Side-chain edits to an antibody Fv modelled against a ParB/Sulfiredoxin domain-containing protein

The target was a ParB/Sulfiredoxin domain-containing protein from Actinomycetota, possibly a single domain of it. No experiment lies behind this account: all structures and effects on binding were computed.

Target sequence: MAVKWLDDPEDHDYDAAADYLSMLAEEATVTATVNALKSAKPVYREAKDILRAARLALLPPDNPHVRSDVNKIGHGKKLSPILLVRGTPADALQIADGYHRVCASYLTDEDTAIPCRLVSWVPKA

Starting Fv: VH: QVQLVETGGGLVQPGGSLRLSCEASEITFSSKRMTWVRQAPGKGLEWVSLISSDGYEFLSDSLKGRFTVSRDNSKNTMNLEMNSLRAGDTAVYYCARRDRGKDFIMDVWGQGTTVTVSS VL: AIQLTQSPSSLSASVGDRVTITCQATHDLLFSRNWYQQKPGKAPKLLIYDTSTLHTGVPSRFSGSGFGTTFTFTISSLQPEDIATYFCHQRYLPLSIFGPGTKVEIK

The two are predicted to dock like this:
């Protein structure tokens, strides 16, 4: 069964990304970076590569959010594309929104091509 | 053409331990999810475990705490550590490969290795 | 608990007969429905995946269908080499679950 994806993230996905990124950077930088995400073109990445680049573990399938996303996939529902922020080569990739969706996709098929929006941090002017 | 070969089966007393190994004959092992399936004498197939290409372990609920699955991609092997063995663990143990793709299937199987737990 | 059941548990039929095996899940598990063949002393062999797709090299006399909690496997014209036990299989992520098997014999 193939994972189905929305063409674009939803507004609340960008809000979630902003909340997450505010733990890492000041408001002006977060706002600029989220605006860049809204303008980014889709790229496709496999779940295993995203997790490895982010240095994050696969969350277990009994995690409530992962299970919820697995159930969506099983019902043929579409998932929101993943929001990613690239730092320096020394920094881990930030999954600004969609970590549970990446995990659910991994559990379904490790080789699933996941639509992502990927930008670098945008410094404030 | 992939061949899977299981080793490590044998006779063991209840409460004992065994380590099974599954070796793949081709260089693509590291890109494949791997599965253990067992079959008690005269019984059906029972899924034991799955290990992802990155080494994430998934076990049947009844075996958690007693069995552990792992892999060593540099040696093209998957291992099953079996502890606190019981008579009910007597079975032929097969390794099987999930192919890359959009679905969960097991289209390559080894010939199996026999574990006998007897008092 | 989540289970697959199969009916019948065994059957005996003549060469050329149509044979149907039914698999039933305790509830809709959402993911792929598969069928495996096992001959005595041999490892299982995948026949059908994703409910109805024949695996490479599987004869066209084998077929599968179903939806929801019930799926079926059919041999349109039983051949002597089809003597085996047939297992239904389904994913319940991350788990993989087999039915108890159906033994097929020739009269």
């Amino acid at each position: 069964m193939a994972v189905k994806w929305l063409d674009d993230p939803e507004d609340h996905d960008y809000d979630a990304a902003a909340d997450y990124l505010s733990m890492l950077a000041e408001e002006a930088t977060v706002t600029a970076t989220v605006n860049a995400l809204k303008s980014a073109k889709p790229v496709y990445r496999e779940a295993k590569d995203i997790l490895r680049a982010a240095r994050l573990a696969l969350l277990p399938p009994d995690n409530p959010h992962v299970r919820s996303d697995v159930n969506k996939i099983g019902h043929g529902k579409k998932l929101s594309p993943i929001l990613l922020v690239r730092g320096t080569p020394a920094d881990a990739l930030q999954i600004a929104d969609g970590y549970h969706r990446v995990c659910a996709s991994y559990l379904t098929d490790e080789d699933t091509a996941i639509p992502c929006r990927l930008v670098s941090w945008v410094p404030k002017a | 053409q992939v061949q899977l070969v299981e080793t490590g089966g044998g006779l063991v007393q209840p409460g004992g331990s065994l380590r099974l190994s599954c070796e793949a004959s081709e260089i693509t092992f590291s890109s494949k999810r791997m599965t253990w399936v067992r079959q008690a004498p005269g019984k059906g197939l029972e899924w034991v475990s799955l290990i992802s290409s990155d080494g994430y372990e998934f076990l049947s609920d009844s075996l958690k705490g007693r069995f552990t699955v792992s892999r060593d991609n540099s040696k093209n092997t998957m291992n099953l550590e079996m502890n606190s063995l019981r008579a009910g663990d007597t079975a032929v143990y097969y390794c099987a490969r999930r192919d890359r793709g959009k679905d969960f299937i097991m289209d390559v199987w080894g010939q199996g290795t026999t574990v006998t737990v007897s008092s | 608990a989540i289970q697959l059941t199969q009916s019948p548990s065994s059957l005996s039929a003549s060469v050329g007969d149509r044979v149907t095996i039914t698999c039933q899940a305790t509830h809709d598990l959402l993911f792929s429905r598969n069928w495996y063949q096992q001959k005595p002393g041999k490892a299982p062999k995948l026949l059908i995946y994703d409910t109805s797709t024949l695996h490479t090299g599987v004869p066209s006399r084998f077929s599968g269908s179903g939806f929801g909690t019930t799926f079926t496997f059919t041999i349109s014209s039983l051949q002597p080499e089809d003597i085996a036990t047939y297992f239904c299989h389904q994913r319940y992520l991350p788990l993989s679950i087999f039915g108890p098997g159906t033994k097929v014999e020739i009269k």

Residues are numbered sequentially along each chain, not by an antibody scheme, and binder residues are marked heavy or light.

In the starting model, heavy R33 of CDR-H1 formed a salt bridge with target E110. In CDR-H2, heavy S53 hydrogen-bonded to E110, heavy S52 and D54 to target Y106, and heavy Y56 to the backbone of target L58, while heavy F58 lay against target P61 and L107. CDR-H3 reached target M1. The light chain covered the target helix around V70 to H75, and light R91 bonded to the backbone of target L107 and T108. Each variant was built on, and compared with, the best design so far, called the parent.

(1) Consider heavy D103S, in CDR-H3, where the aspartate grazed target M1 and D109. Relative to the parent, here the starting design, predicted affinity was greatly lowered. The complex could not be modelled with confidence, so the contacts offered no explanation. The edit was dropped.

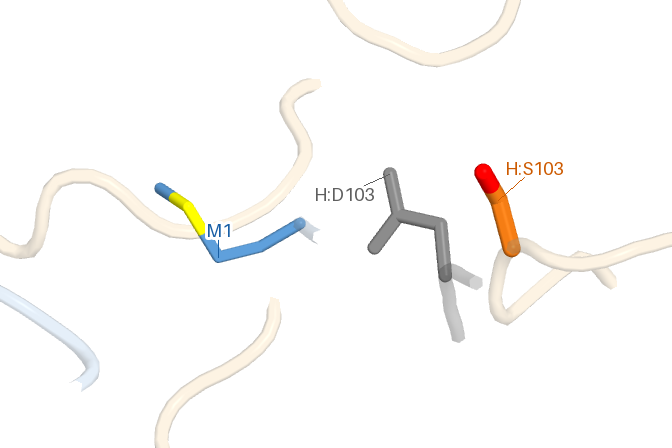
Heavy D103S beside target M1, with the old side chain gray, the new one orange and target residues blue. Each close-up shows one of several predicted models, with close polar atoms joined by dashes; the description keeps to bonds found in a majority of the models.

(2) The next variant combined heavy T28N + S52T with light L30N + P94V. Heavy T28 had no stable contact, and heavy S52 bonded to target Y106; light L30 lay against target G74 and H75, and light P94 against target P61. The variant was predicted to be a much better binder and became the parent. Heavy T52 kept its bond and also touched target E110, light N30 hydrogen-bonded to the target G74 backbone, light V94 brushed target L107, and heavy N28 remained uninvolved. Heavy R33 gained a bond to the target Y106 backbone, although light L93 lost one to target R67. The new polar contacts may have helped, but no edit could be credited individually.

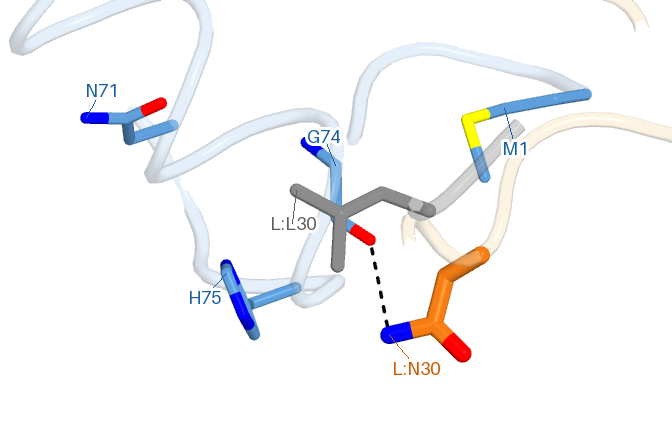
Light L30N with target M1, N71, G74 and H75.

(3) Heavy S53T altered a CDR-H2 serine that now hydrogen-bonded to target K48 and E110. For predicted binding it was beneficial, and it was carried forward. Threonine gave up K48 but held E110 through both side chain and backbone. In CDR-H3, heavy R100 gained a salt bridge with target D109 and contact with D111. Threonine retains the hydroxyl while restricting local motion, which perhaps settled the binder against this acidic loop.

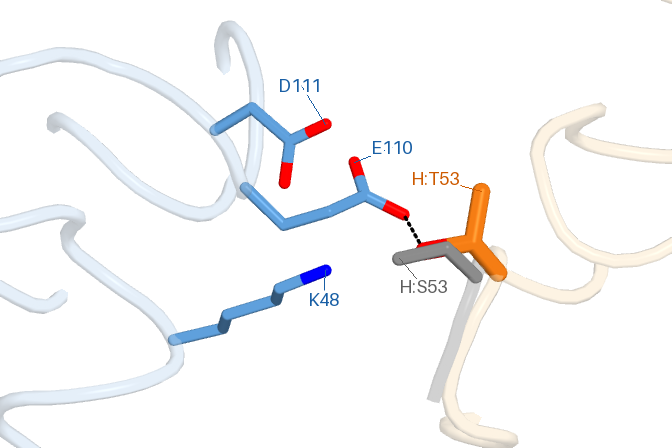
Heavy S53T with target K48, E110 and D111.

(4) Heavy D103Y + light D28Y replaced two aspartates, the first now bonded to the target M1 backbone and the second, in CDR-L1, skimming target H75. Modelled affinity fell steeply, and the parent was retained. Neither tyrosine found a lasting contact, and heavy R100 lost its salt bridge with target D109. The rings apparently offered nothing to offset the lost polar interactions.

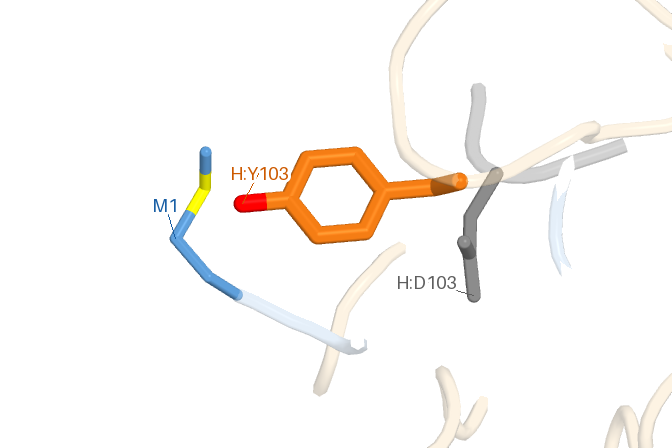
Heavy D103Y near target M1.

(5) Heavy Y56W + F58L were joined by light D28E + L93N. Heavy Y56 bonded to the target L58 backbone and lay against target Y106, while heavy F58 covered target L58 and L107. Light D28 skimmed target H75, and light L93 touched target V70 and L107. This variant was a far worse binder in the prediction and was discarded. Heavy W56 touched target A57 and L58 without the bond or Y106. Heavy L58 kept only target L107, light N93 kept only target V70, and light E28 still skimmed H75. Heavy K64 gained a salt bridge with target D62, but heavy R100 lost its own. Thinner hydrophobic packing and the missing bonds plausibly shared the blame.

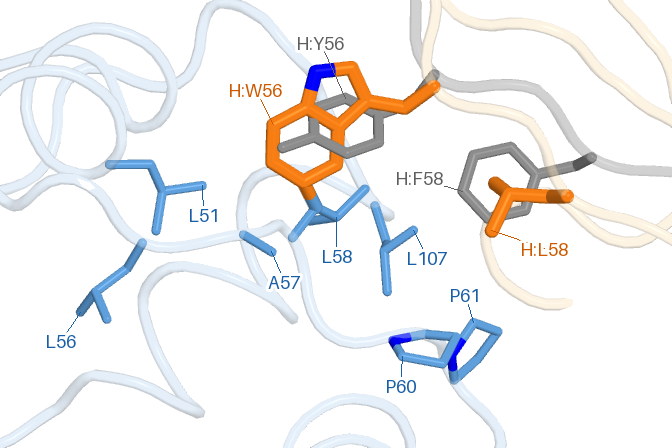
Heavy Y56W + F58L with target residues including A57, L58, P61 and L107.

(6) Heavy F104Y + light N30D changed a CDR-H3 ring resting on target D109 and a CDR-L1 amide resting on target M1 and G74. The pair was strongly detrimental to computed binding and was not kept. Both new residues preserved those contacts, and light D30 added a backbone-to-backbone bond with G74, so the contacts did not explain the loss. Placing an extra hydroxyl or charge at the interface may have carried a desolvation cost.

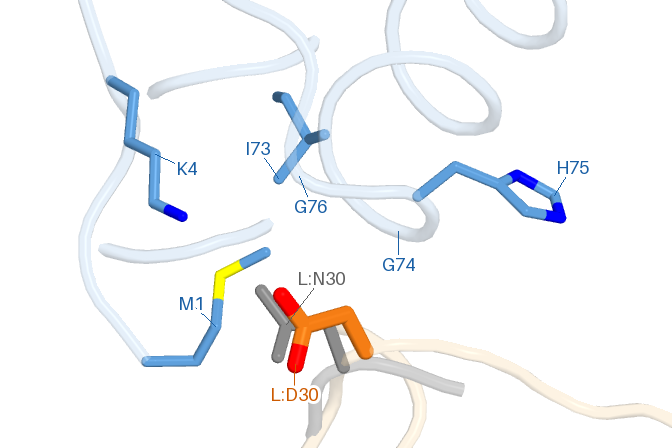
Light N30D with target residues including M1, G74 and H75.

(7) Consider heavy Y56F + light V94E. The tyrosine bonded to the target L58 backbone, and the CDR-L3 valine brushed target L107. Predicted affinity was sharply lowered, and the parent stood. Heavy F56 still lay against target L58 and Y106 but had no hydroxyl for the bond, while light E94 only grazed target P61. Either the lost bond or a charge beside nonpolar surface could have been responsible.

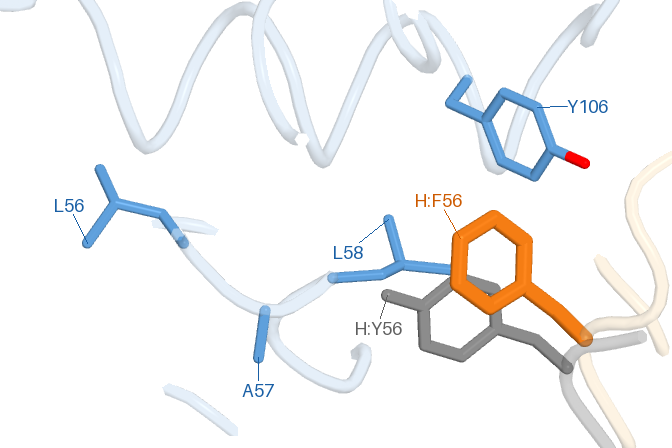
Heavy Y56F with target L56, A57, L58 and Y106.

(8) Heavy D103S + I105A shortened two CDR-H3 side chains. The aspartate bonded to the target M1 backbone, and the isoleucine had no regular target contact. The variant was predicted to bind better and became the parent. Heavy S103 only grazed M1, heavy A105 made no lasting contact, and light F31 regained contact with target V70. These changes explained little, though smaller residues may have let the loop settle differently. Heavy D103S alone had fared badly in the starting design, so its effect seemed to depend on heavy I105A, the intervening edits, or both.

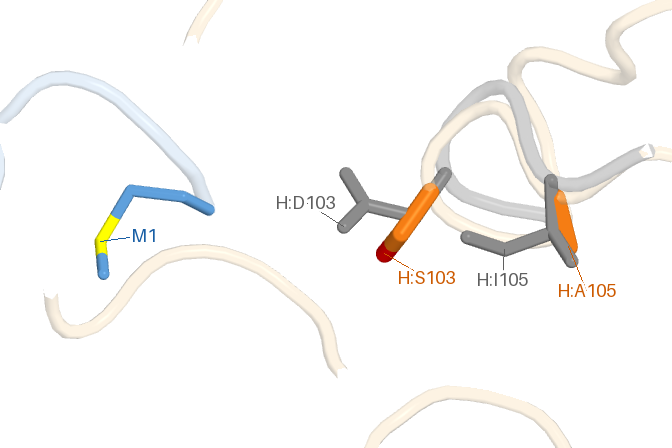
Heavy D103S + I105A with target M1.

(9) In heavy R33I + light F31T, the arginine had paired with target E110 and bonded to the backbone of target Y106 and L107, while the phenylalanine had covered target M1 and V70. The effect on predicted binding was severely detrimental, and the edits were dropped. Heavy I33 merely touched E110, and light T31 hardly reached M1. Heavy Y56 and light R91 also lost their bonds to the target backbone. Isoleucine supplies neither charge nor side-chain donors, and threonine has little nonpolar surface, so both edits may have contributed.

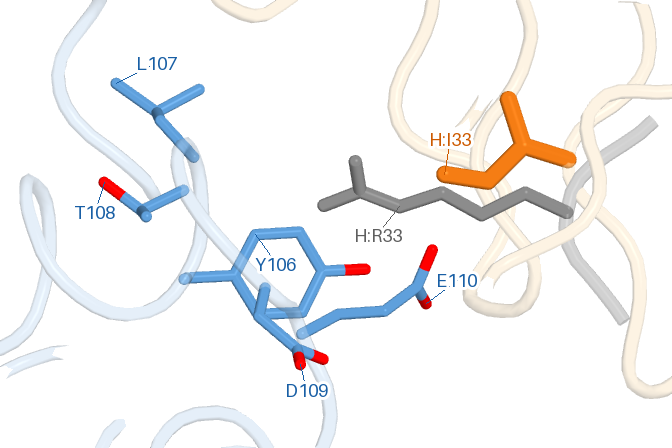
Heavy R33I with target Y106, L107, T108, D109 and E110.

(10) Light L29F enlarged a CDR-L1 residue in marginal contact with target G74. Modelled affinity was neither appreciably raised nor lowered, and the parent was kept. Phenylalanine made the same faint contact, suggesting that this side chain lay largely outside the interface.

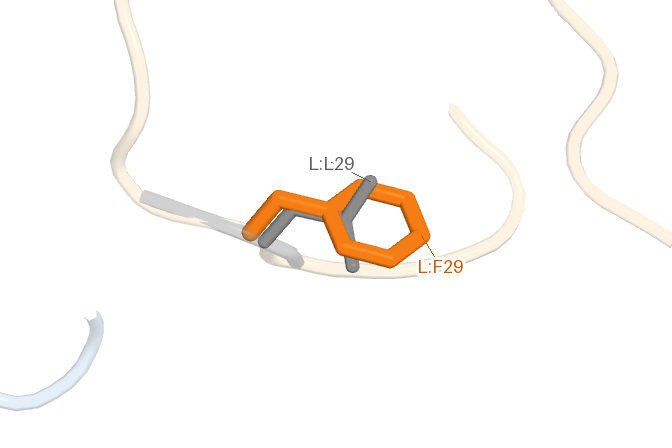
Light L29F, with no target residue near enough to be drawn.

(11) Heavy D54L replaced a CDR-H2 aspartate that hydrogen-bonded to target Y106 and touched target K48, but also sat near the like charge of target E110. The variant was a much poorer binder by prediction and was set aside. Leucine kept only the K48 contact. The bond to Y106, and perhaps attraction to the lysine, evidently outweighed any repulsion from E110.

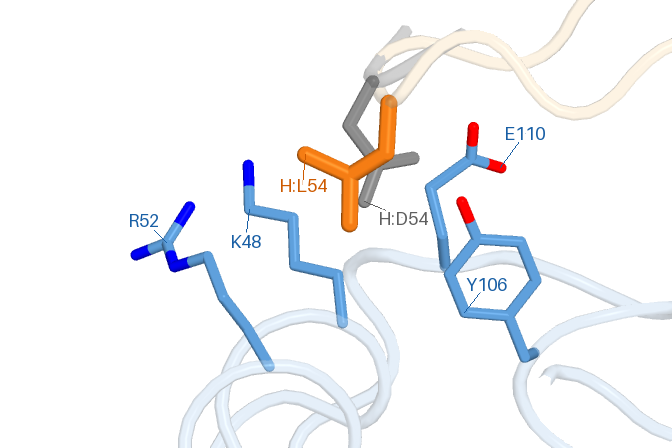
Heavy D54L with target K48, R52, Y106 and E110.

(12) Heavy D54R reversed the charge of the same aspartate, the partner of target Y106. This was highly detrimental to predicted binding, and the parent remained. Arginine formed a salt bridge with target D49, but lay against the positive target residues K48 and R52 and made no bond to Y106. Heavy Y56 also lost its bond to the target backbone. One new ion pair seemingly could not repay those costs.

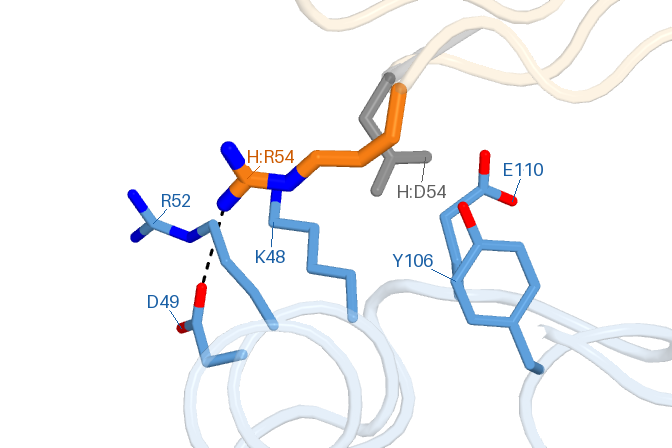
Heavy D54R with target K48, D49, R52, Y106 and E110.

(13) Consider heavy R33K with light L29S + F31M + Y92P. Heavy R33 held target E110 and the Y106 and L107 backbone. Light L29 grazed target G74, light F31 covered target M1 and V70, and light Y92, in CDR-L3, also touched V70. Computed affinity was greatly lowered, and the edits were discarded. Lysine preserved the salt bridge but not the backbone bonds, which suit arginine's broader array of donors. None of the new light residues held a contact, and light L93 lost target L107, so the loss could not be assigned to the lysine alone.

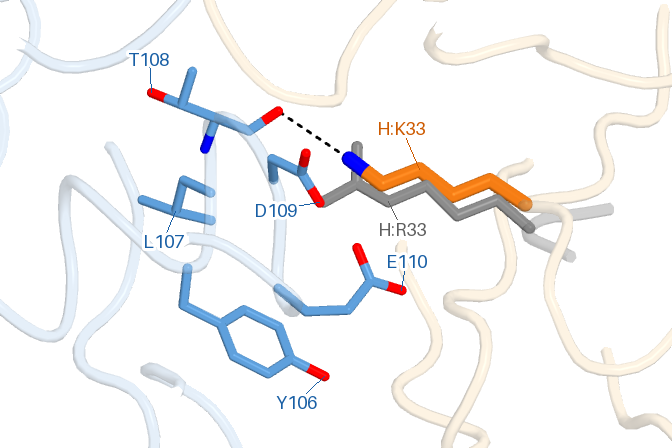
Heavy R33K with target Y106, L107, T108, D109 and E110.

(14) Light L29F + F31W + Y92M + V94D altered residues that respectively grazed target G74, covered M1 and V70, touched V70, and touched L107. The variant was predicted to be a far weaker binder and was not adopted. Light F29 reached target N71, light W31 shifted to target G74, light M92 only brushed target V70 and N71, and light D94 met target P61. Light D28 gained a backbone bond to target H75, while light N30 lost contact with G74. Since light L29F alone had been neutral, weaker nonpolar cover of target V70 and L107 was the likelier cause.

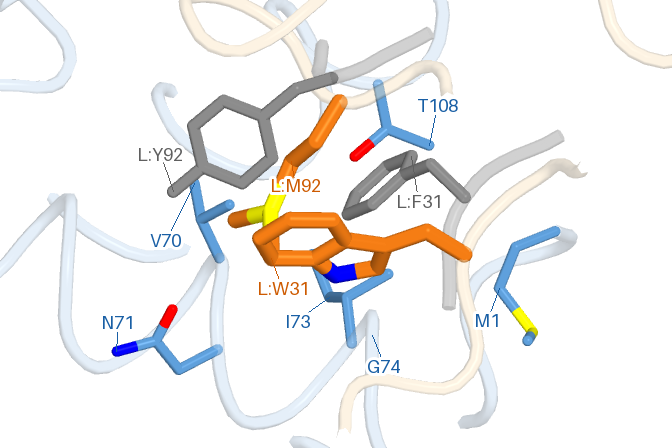
Light F31W + Y92M with target residues including M1, V70, N71 and G74.

(15) Heavy S103P replaced the CDR-H3 serine that lightly touched target M1. It was very detrimental to modelled binding and was dropped. Proline made no stable contact, heavy R100 no longer lay against target D109, and light F31 lost target V70. Proline restricts the backbone and removes its amide hydrogen, so it may have reshaped the loop.

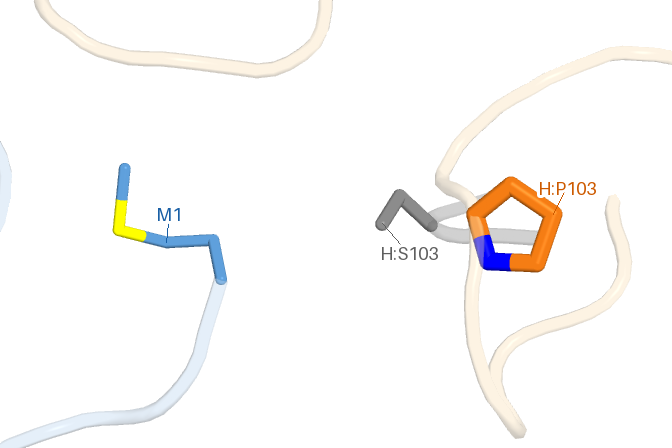
Heavy S103P near target M1.

(16) Heavy Y56V + light L93W changed the tyrosine bonded to the target L58 backbone and the leucine nestled among target P61, V70 and L107. Predicted affinity dropped far below that of the parent, which was retained. Heavy V56 touched only target Y106. Light W93 kept the leucine's partners, but neighbouring light Y92 lost target V70, possibly through crowding. Every replacement of heavy Y56 had forfeited its bond, although none was tested alone.

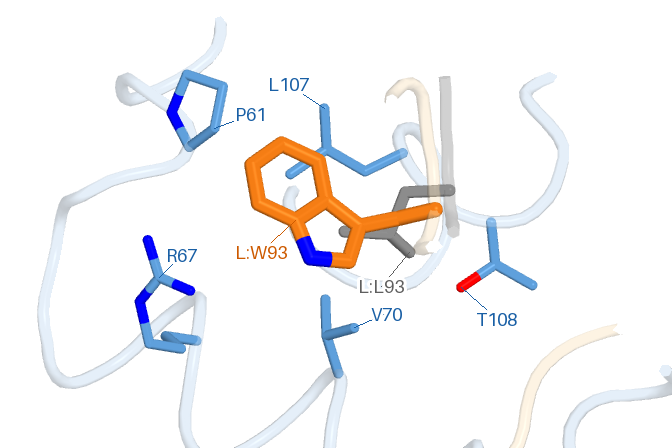
Light L93W with target P61, R67, V70, L107 and T108.

(17) Heavy D54A trimmed the aspartate that touched target K48 and bonded to target Y106. The variant was a much worse binder in the computation and was rejected. Alanine only grazed target Y106 and E110, and heavy Y56 lost its bond to the target backbone. Small, hydrophobic and positive replacements had all fared poorly, which pointed to a need for the carboxylate rather than to a problem of bulk.

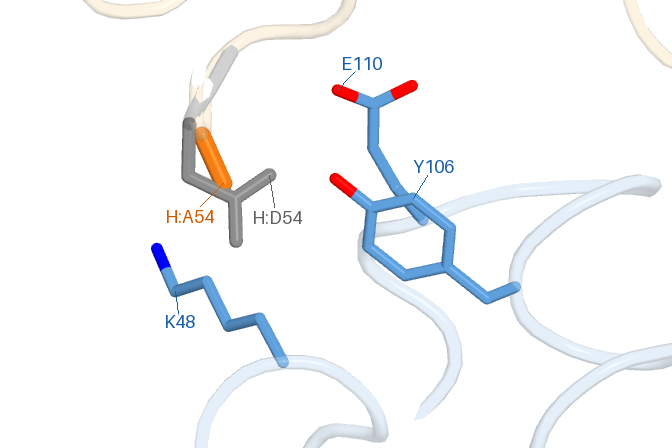
Heavy D54A with target K48, Y106 and E110.

The best design overall was variant 8, carrying heavy T28N + S52T + S53T + D103S + I105A and light L30N + P94V. Its interface was modelled with confidence, and it was predicted to bind far better than the starting design.

Final Fv: VH: QVQLVETGGGLVQPGGSLRLSCEASEINFSSKRMTWVRQAPGKGLEWVSLITTDGYEFLSDSLKGRFTVSRDNSKNTMNLEMNSLRAGDTAVYYCARRDRGKSFAMDVWGQGTTVTVSS VL: AIQLTQSPSSLSASVGDRVTITCQATHDLNFSRNWYQQKPGKAPKLLIYDTSTLHTGVPSRFSGSGFGTTFTFTISSLQPEDIATYFCHQRYLVLSIFGPGTKVEIK

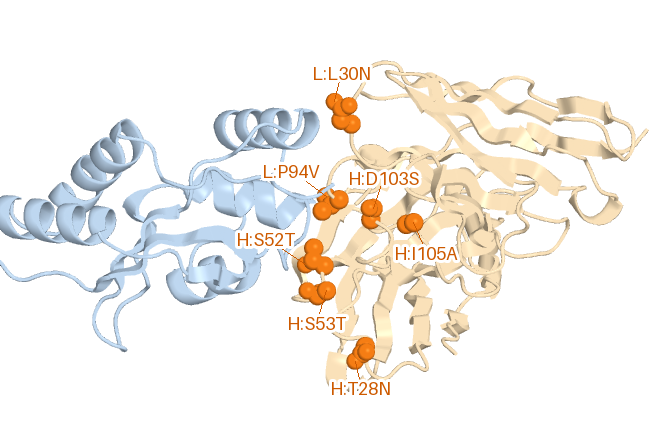
The final complex, with the target pale blue, the binder pale orange and side chains that differ from the start as orange spheres.

The predictions favored a polar network around target Y106 to D111. The clearest evidence, from single edits, was for aspartate at heavy 54, beside target Y106 and K48, and threonine at heavy 53, holding target E110. The best design also used threonine at heavy 52, arginines at heavy 33 and 100 against the acidic loop, and light R91 and N30 to bond to the target backbone. Heavy Y56 supplied both a ring and a hydroxyl for target L58.

Alongside this network, the predictions favored nonpolar cover of target L58, P61, V70 and L107, provided by heavy F58 and light F31, Y92, L93 and V94, although the evidence came from combined edits. Small residues at heavy 103 and 105 were favored as a pair, and light 29 tolerated leucine or phenylalanine. The models argued against replacing heavy D54 or putting proline at heavy 103. Less directly, they argued against acidic residues at light 30 or 94, tyrosine at heavy 103 or 104, and any exchange that sacrificed the bonds from heavy R33 and Y56 to the target backbone.